Side-chain edits in a minibinder against a 3D domain-containing protein

The starting design is a 91-residue minibinder that lays one of its strands alongside a strand of its target, with two helices covering the surface nearby. The target is a 3D domain-containing protein from Bacteria candidate phyla. All structures and binding outcomes here are computed, and none has been checked by experiment.

Target sequence: MLKESSVLADSANKSQKVVKILATAYSSSVDETDDTPFITASGSHVRNGVIAANFLPFGSKVKLPAVFGDKVFTVEDRLKDGYNDRVDIWFPSKGEALKFGVQVIEMEIFD

Starting design: MKYTFIYKYKNEKVEKTFDSFEKVLEFKKKQLKEIRKKFPELENLLFSDEGITNYETKIWLKKMGSLPMFFTVEDENGKKQRIFLEIRKSE

In silico complex, binder last:
């Protein structure tokens, strides 16, 4: 349930937007046995600060202040087709991904 | 194999253990339905085709042993509160 004001409806406030979002976690650590790729959908290498989103252009900058304060994440990856109301945060280890878990939090979007 | 469901919100607490994955998933579904009734802001985020599915829950439990979930909501007084849910494998 994203309000019009949270999706760039107000041109006078184009510097940032805030949405409530479902956020999940993934990792590509060497101690995992799954096939999680180390190359993102945008062609970059996974690293700290990579976030996946389907509804934002690659290169978009976002923050998750309640969990990460002023840390800036860059949209460099995609989720499964149809996952249009959620984001996925890359972590270097399973332990870190588990600590994040699954959350419904506010995300700030910047241009 | 046993599975424990944990729910915490303010003074409300539920902890219940099930002897099958299917049973804990049915209980999770029931609890999330009640949560969505109480907190309509979560409706489009939790049980749509784009929410956390039974398949994703299965994969998470296989991979990590537990799935913690944290939802920030507003209570009846307008204060932000945190709902905690967890499913964990247990013996």

In binder strand 3, Pro68, Phe70 and Thr72 form backbone hydrogen bonds with the target strand carrying Val102 and Val104. Binder helix 2 sets Leu42 and Leu45 against target Val104. From binder helix 3, Glu56 meets target Tyr83 and Arg86, Trp60 lies over target Gly101, and Met64 rests against target Lys94 and Leu98.

Every edit is made in the binder. Each variant is built on and compared with the reference, the best design so far, which at first is the starting design.

1. Does Glu56Tyr compromise binding? Result: Yes, predicted binding is far weaker. In the reference, this helix 3 glutamate forms a salt bridge with target Arg86 and a hydrogen bond with target Tyr83. Tyrosine replaces the negative charge with a bulky ring, and the variant cannot be placed reliably on the target. The lost charge pair is a likely cause. Glu56 stays.

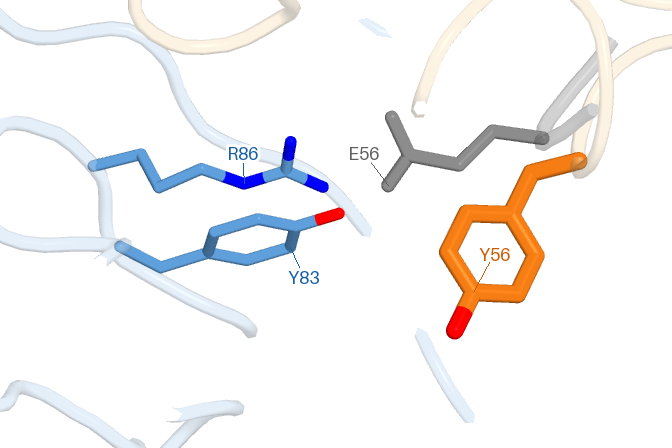
Glu56Tyr laid onto the reference pose near target Tyr83 and Arg86, with the old side chain gray, the new one orange and target residues blue. Only one of the repeated predictions is pictured each time, with dashes for its possible hydrogen bonds; the description keeps to bonds found in a majority of the models.

2. True or false: would Pro68Val cost the binder some of its binding? Result: True, binding is predicted to fall. Pro68 in strand 3 nestles against target Leu98 and Gly101 while its backbone bonds to target Val102. With valine, the binder's position becomes uncertain. Valine generally suits strands, so proline's compact ring or its restraint on the backbone may be what matters here. The edit is dropped.

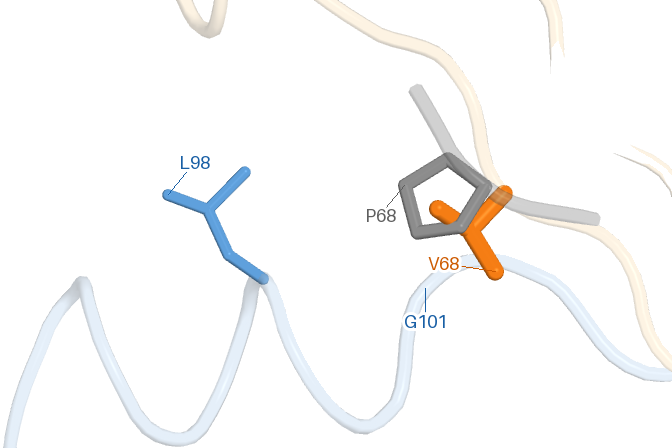
Pro68Val, shown with target Leu98 and Gly101.

3. What happens to binding in the Glu56Gln variant? Result: It is expected to drop sharply. Glutamine is nearly the shape of glutamate and could in principle still hydrogen-bond to target Tyr83, but it cannot form a salt bridge with target Arg86. No dependable bound arrangement emerges. So large an effect from so small an edit points to the charge, and the reference is unchanged.

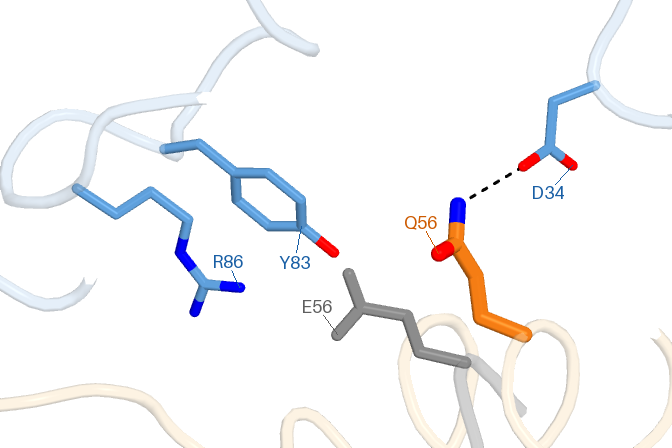
Glu56Gln, shown with target Asp34, Tyr83 and Arg86.

4. Does Glu56Ile improve binding to the target? Result: No, modelled binding is much worse. Isoleucine offers neither a charge for target Arg86 nor a polar group for target Tyr83, and again the docking is unresolved. Aromatic, amide and aliphatic replacements all fare badly, which suggests that the carboxylate they lack is the key. Glu56 is kept.

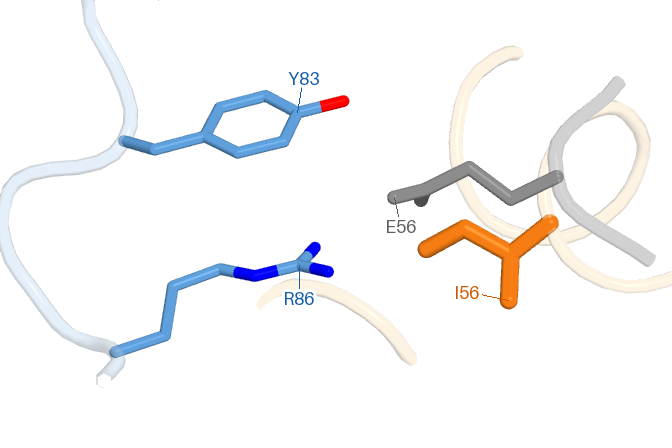
Glu56Ile laid onto the reference pose, beside target Tyr83 and Arg86.

5. Does Ser66Ala compromise binding? Result: It does not; it greatly strengthens predicted binding. Serine and alanine at this strand 3 position both only graze target Leu98. Elsewhere, binder Trp60 gains contact with target Val102, while binder Ile52 loses target Leu22. Removing a hydroxyl beside a nonpolar patch may help, but the contacts do not explain the size of the gain. This variant becomes the reference.

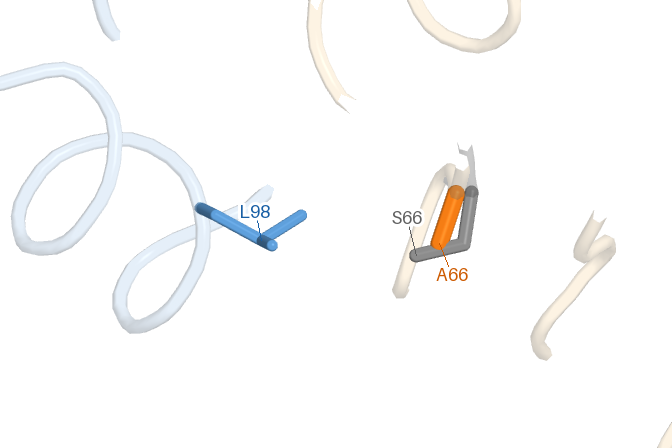
Ser66Ala, shown with target Leu98.

6. True or false: would Leu67Phe cost the binder some of its binding? Result: True, and the computed loss is large. Leu67 in strand 3 sits against target Val102, as does the phenylalanine. However, binder Ile52 loses its own contact with that valine, and binder Thr72 loses a hydrogen bond to the backbone of target Val104. The larger, stiffer ring probably crowds a space that leucine already fills. Leu67 stays.

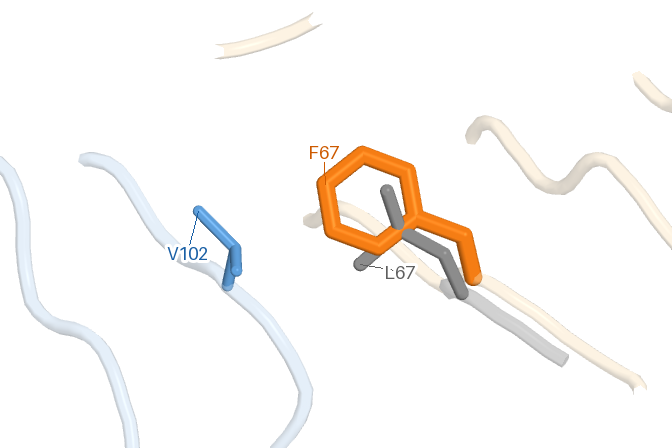
Leu67Phe, shown with target Val102.

7. What happens to binding in the Pro68Gln variant? Result: It is predicted to go down. Glutamine keeps the backbone bond to target Val102 and the contact with target Leu98, but gives up proline's contact with target Gly101. Binder Met64 also parts from target Leu98. Taken with the valine variant, this suggests that proline fits the spot better than a branched or a flexible side chain. Pro68 is kept.

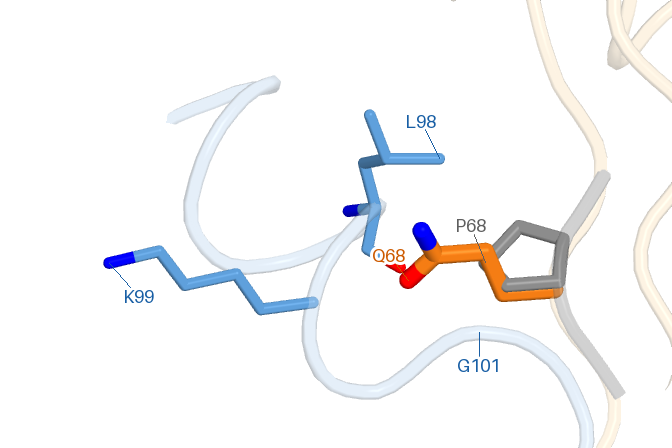
Pro68Gln, shown with target Leu98, Lys99 and Gly101.

8. Does Met64Phe improve binding to the target? Result: Yes, modelled binding improves. Both side chains reach from helix 3 to target Lys94 and Leu98. With the partners unchanged, the benefit may come from a broad, rigid ring lying more snugly on the leucine and the hydrocarbon part of the lysine. The gain comes even though the backbone of binder Gly51 loses a hydrogen bond to target Arg86. Met64Phe joins Ser66Ala in the reference.

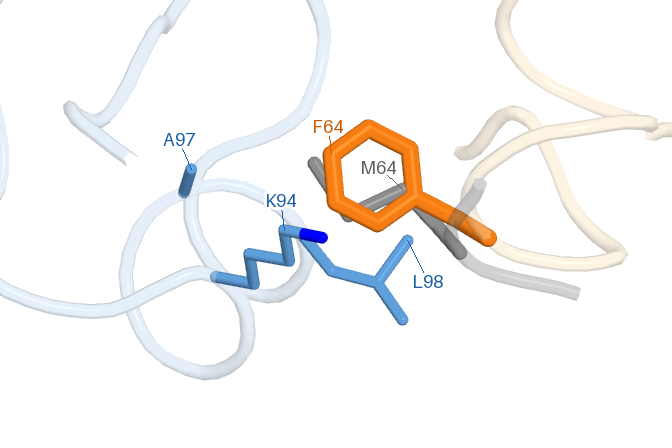
Met64Phe, shown with target Lys94, Ala97 and Leu98.

9. Does Thr72Trp compromise binding? Result: No, it is predicted to strengthen it. This strand 3 position keeps its backbone hydrogen bonds with target Lys20 and Val104. The indole adds nonpolar contact with target Ala66, Val67 and Ile105, plus a hydrogen bond to target Gln103. Threonine's side-chain bond to the target Val104 backbone goes, as does the bond from binder Arg82 to target Gln103. Covering a patch beyond threonine's reach appears to outweigh those losses, and Thr72Trp is carried forward.

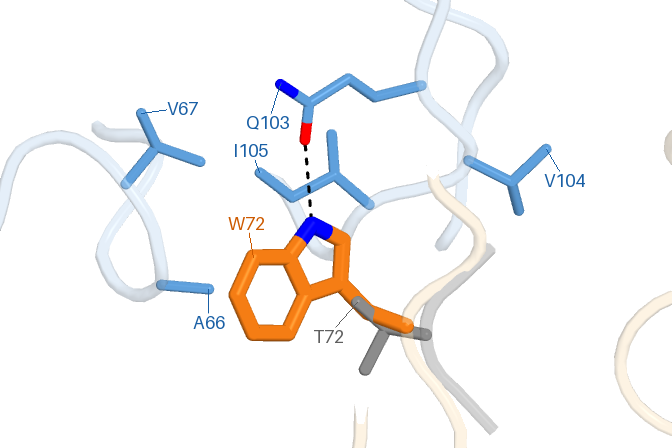
Thr72Trp, shown with target Ala66, Val67, Gln103, Val104 and Ile105.

10. True or false: would Phe71Glu cost the binder some of its binding? Result: True, computed binding weakens. Glutamate still reaches target Val104 from strand 3, but puts a charge where phenylalanine offers a nonpolar face. Binder Leu42 loses that valine, and binder Leu45 and Trp72 lose target Lys20. New contacts, from binder Leu46 to target Leu22 and Val102 and from binder Lys63 to target Asp34, apparently do not compensate. Phe71 stays.

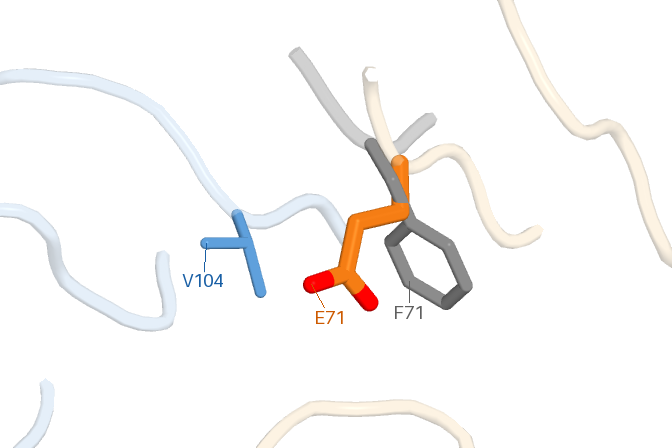
Phe71Glu, shown with target Val104.

11. What happens to binding in the Asn44Trp variant? Result: It is expected to decline. Neither asparagine nor tryptophan at this helix 2 position makes lasting contact with the target, so the contacts leave the decline unexplained. A large aromatic side chain does not automatically add useful interface. The edit is set aside.

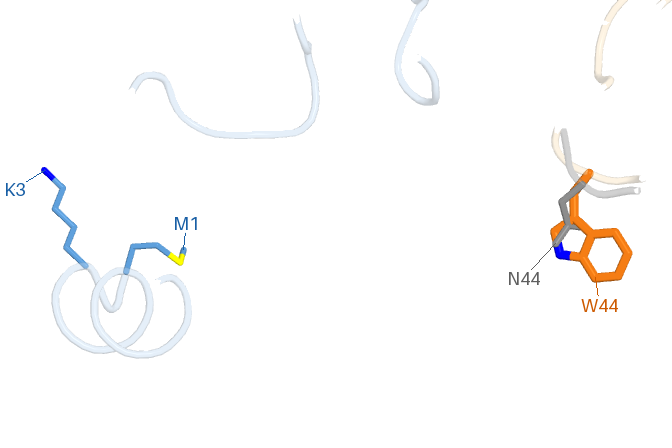
Asn44Trp, shown with target Met1 and Lys3.

12. Does Leu45Arg improve binding to the target? Result: No, it makes predicted binding far worse. Leu45 in helix 2 lies against target Lys20, Ile21 and Val104, whereas arginine leaves them for a salt bridge with target Asp85. Binder Leu42 loses target Val104, and binder Trp72 loses its backbone bonds to target Lys20 and Val104. Binder Leu46 picks up that valine and binder Lys63 pairs with target Asp34, but these seem a poor trade for disturbed packing and strand pairing. Leu45 is kept.

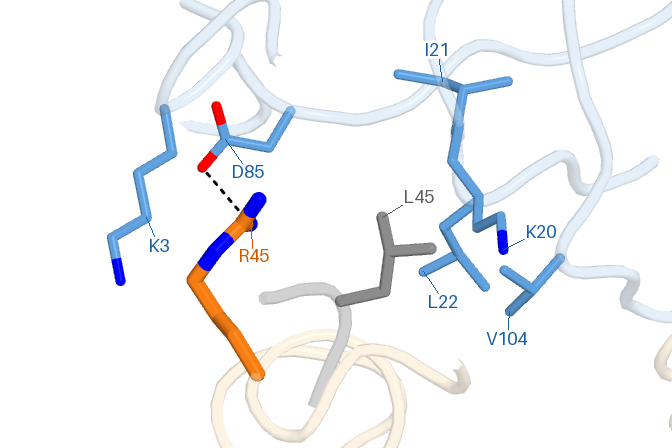
Leu45Arg, shown with target Lys3, Lys20, Ile21, Leu22, Asp85 and Val104.

13. Does Phe47Trp compromise binding? Result: No, modelled binding is about the same. Neither aromatic side chain engages the target consistently from this helix 2 position. A salt bridge appears between binder Glu41 and target Lys20 with no clear benefit, perhaps because water competes well for surface charges. The reference keeps Phe47.

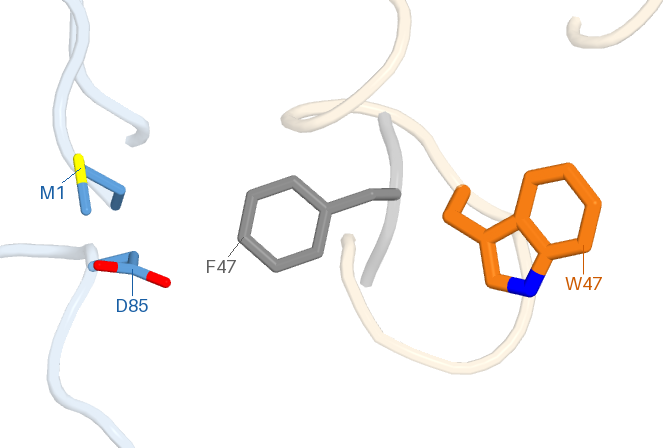
Phe47Trp, shown with target Met1 and Asp85.

14. True or false: would Asn44Ser cost the binder some of its binding? Result: False; predicted binding is roughly unchanged. Serine, like asparagine, is small and polar and finds no regular partner on the target. The position tolerates this modest swap better than it does tryptophan, but there is no clear gain, so Asn44 stays.

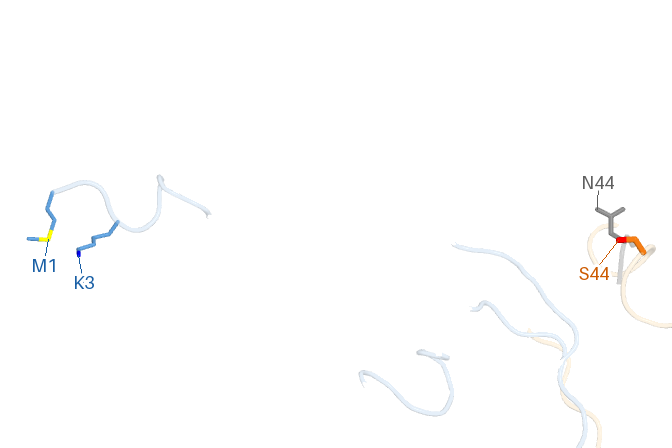
Asn44Ser, shown with target Met1 and Lys3.

15. What happens to binding in the Phe64Tyr variant? Result: It is expected to stay about level. Tyrosine rests against target Lys94 and Leu98 just as phenylalanine does. The shared ring presumably does the work, with the added hydroxyl making little difference. The reference retains Phe64.

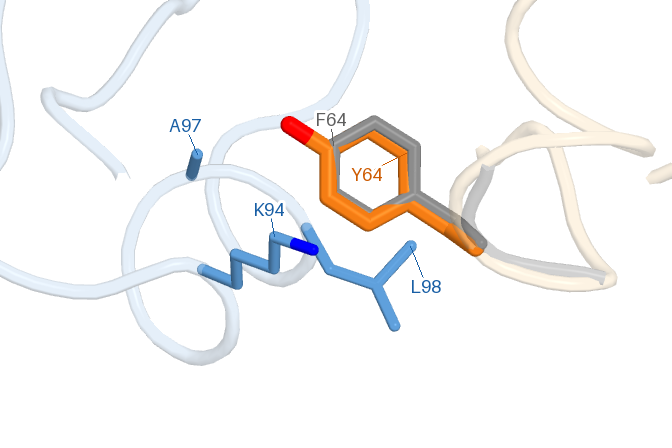
Phe64Tyr, shown with target Lys94, Ala97 and Leu98.

16. Does Trp72Lys improve binding to the target? Result: No, computed binding falls steeply. Lysine only brushes target Ala66 and loses tryptophan's contacts with target Val67 and Ile105, along with the hydrogen bonds to target Lys20, Gln103 and Val104. The salt bridge from binder Lys80 to target Glu106 also goes, although binder Lys63 gains target Asp34 and binder Met69 gains target Val102. A flexible, charged chain probably suits this nonpolar patch too poorly to hold the strand in place. Trp72 is kept.

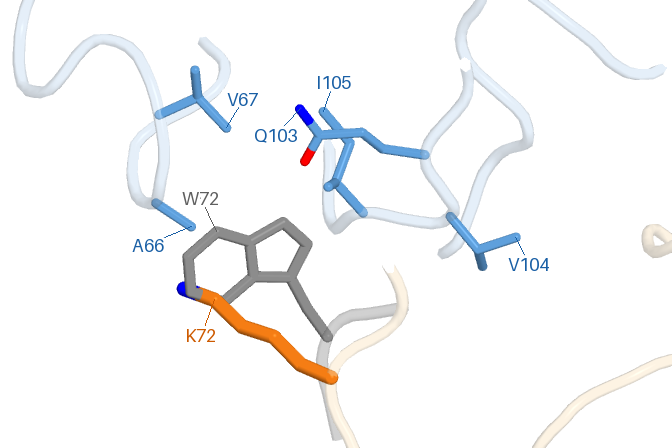
Trp72Lys, shown with target Ala66, Val67, Gln103, Val104 and Ile105.

17. Does Trp60Tyr compromise binding? Result: Yes, predicted binding is weaker. In the reference, Trp60 extends from helix 3 over target Leu98, Gly101 and Val102. Tyrosine makes only glancing contact with target Ala25, Gly101 and Val102. Glycine has no side chain and so leaves room at the surface, which a single ring probably fills less fully than the indole. The edit is dropped.

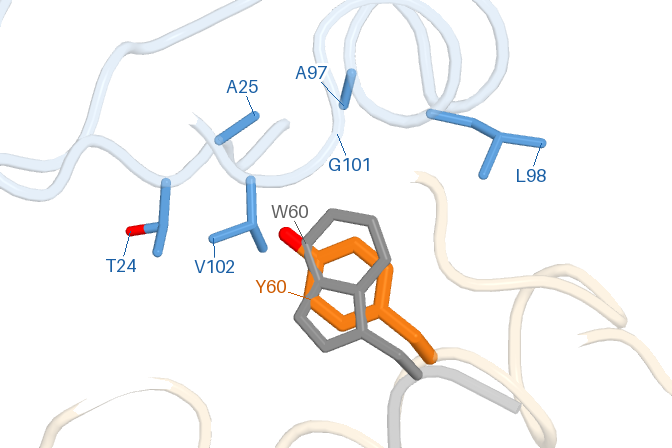
Trp60Tyr, shown with target Thr24, Ala25, Ala97, Leu98, Gly101 and Val102.

18. True or false: would Trp60Leu cost the binder some of its binding? Result: True, and the predicted loss is severe. With leucine replacing the indole that covers target Leu98, Gly101 and Val102, the binder has no well-defined placement. The order of tryptophan, then tyrosine, then leucine suggests that this site needs a broad, flat surface as well as hydrophobicity. Trp60 stays.

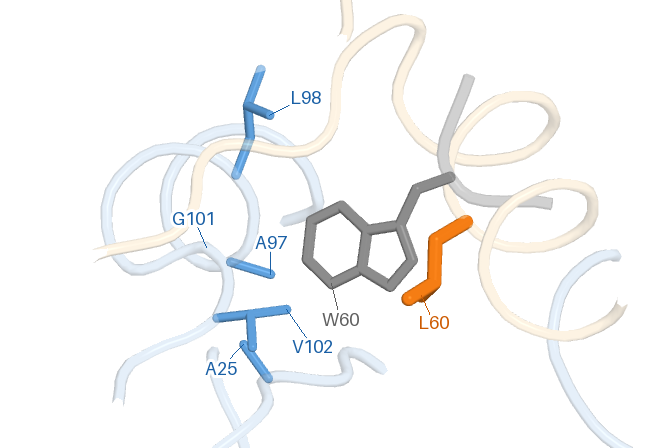
Trp60Leu, shown with target Ala25, Ala97, Leu98, Gly101 and Val102.

The best design overall is Met64Phe/Ser66Ala/Thr72Trp. It is predicted to bind far better than the starting design, and its interface is modelled with confidence.

Final design: MKYTFIYKYKNEKVEKTFDSFEKVLEFKKKQLKEIRKKFPELENLLFSDEGITNYETKIWLKKFGALPMFFWVEDENGKKQRIFLEIRKSE

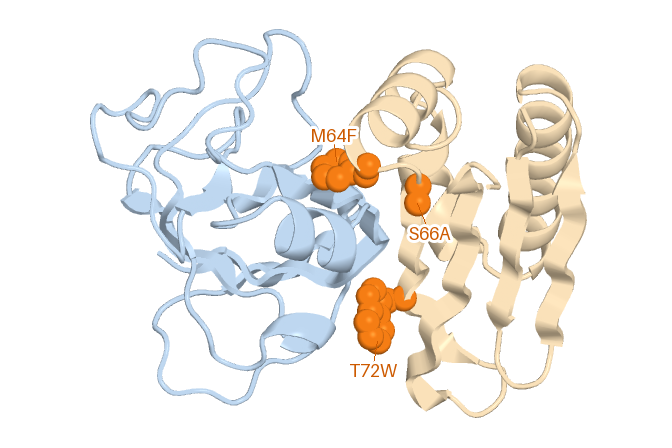
The whole final complex, with the target pale blue, the binder pale orange and the side chains of Met64Phe/Ser66Ala/Thr72Trp as orange spheres.

For this target, the predictions favor a paired strand surrounded by close-fitting nonpolar side chains. The backbones of binder Pro68, Phe70 and Trp72 bond to target Val102 and Val104. Along that binder strand, the preferred residues are a small alanine at 66, leucine at 67, proline at 68, phenylalanine at 71, and tryptophan at 72 to cover target Ala66, Val67 and Ile105. In the binder's helices, the predictions favor leucine at 45 against target Val104, a negatively charged glutamate at 56 for target Arg86, tryptophan at 60 over target Gly101, and phenylalanine or tyrosine at 64 against target Lys94 and Leu98.

The same predictions argue against removing the binder's charge at 56, shrinking the ring at 60, adding bulk at 67, replacing the proline at 68, or putting charged side chains at 45, 71 or 72. Binder positions 44 and 47 make no sustained contact with the target and offer no predicted gain from the edits tried, and tryptophan at 44 is best avoided.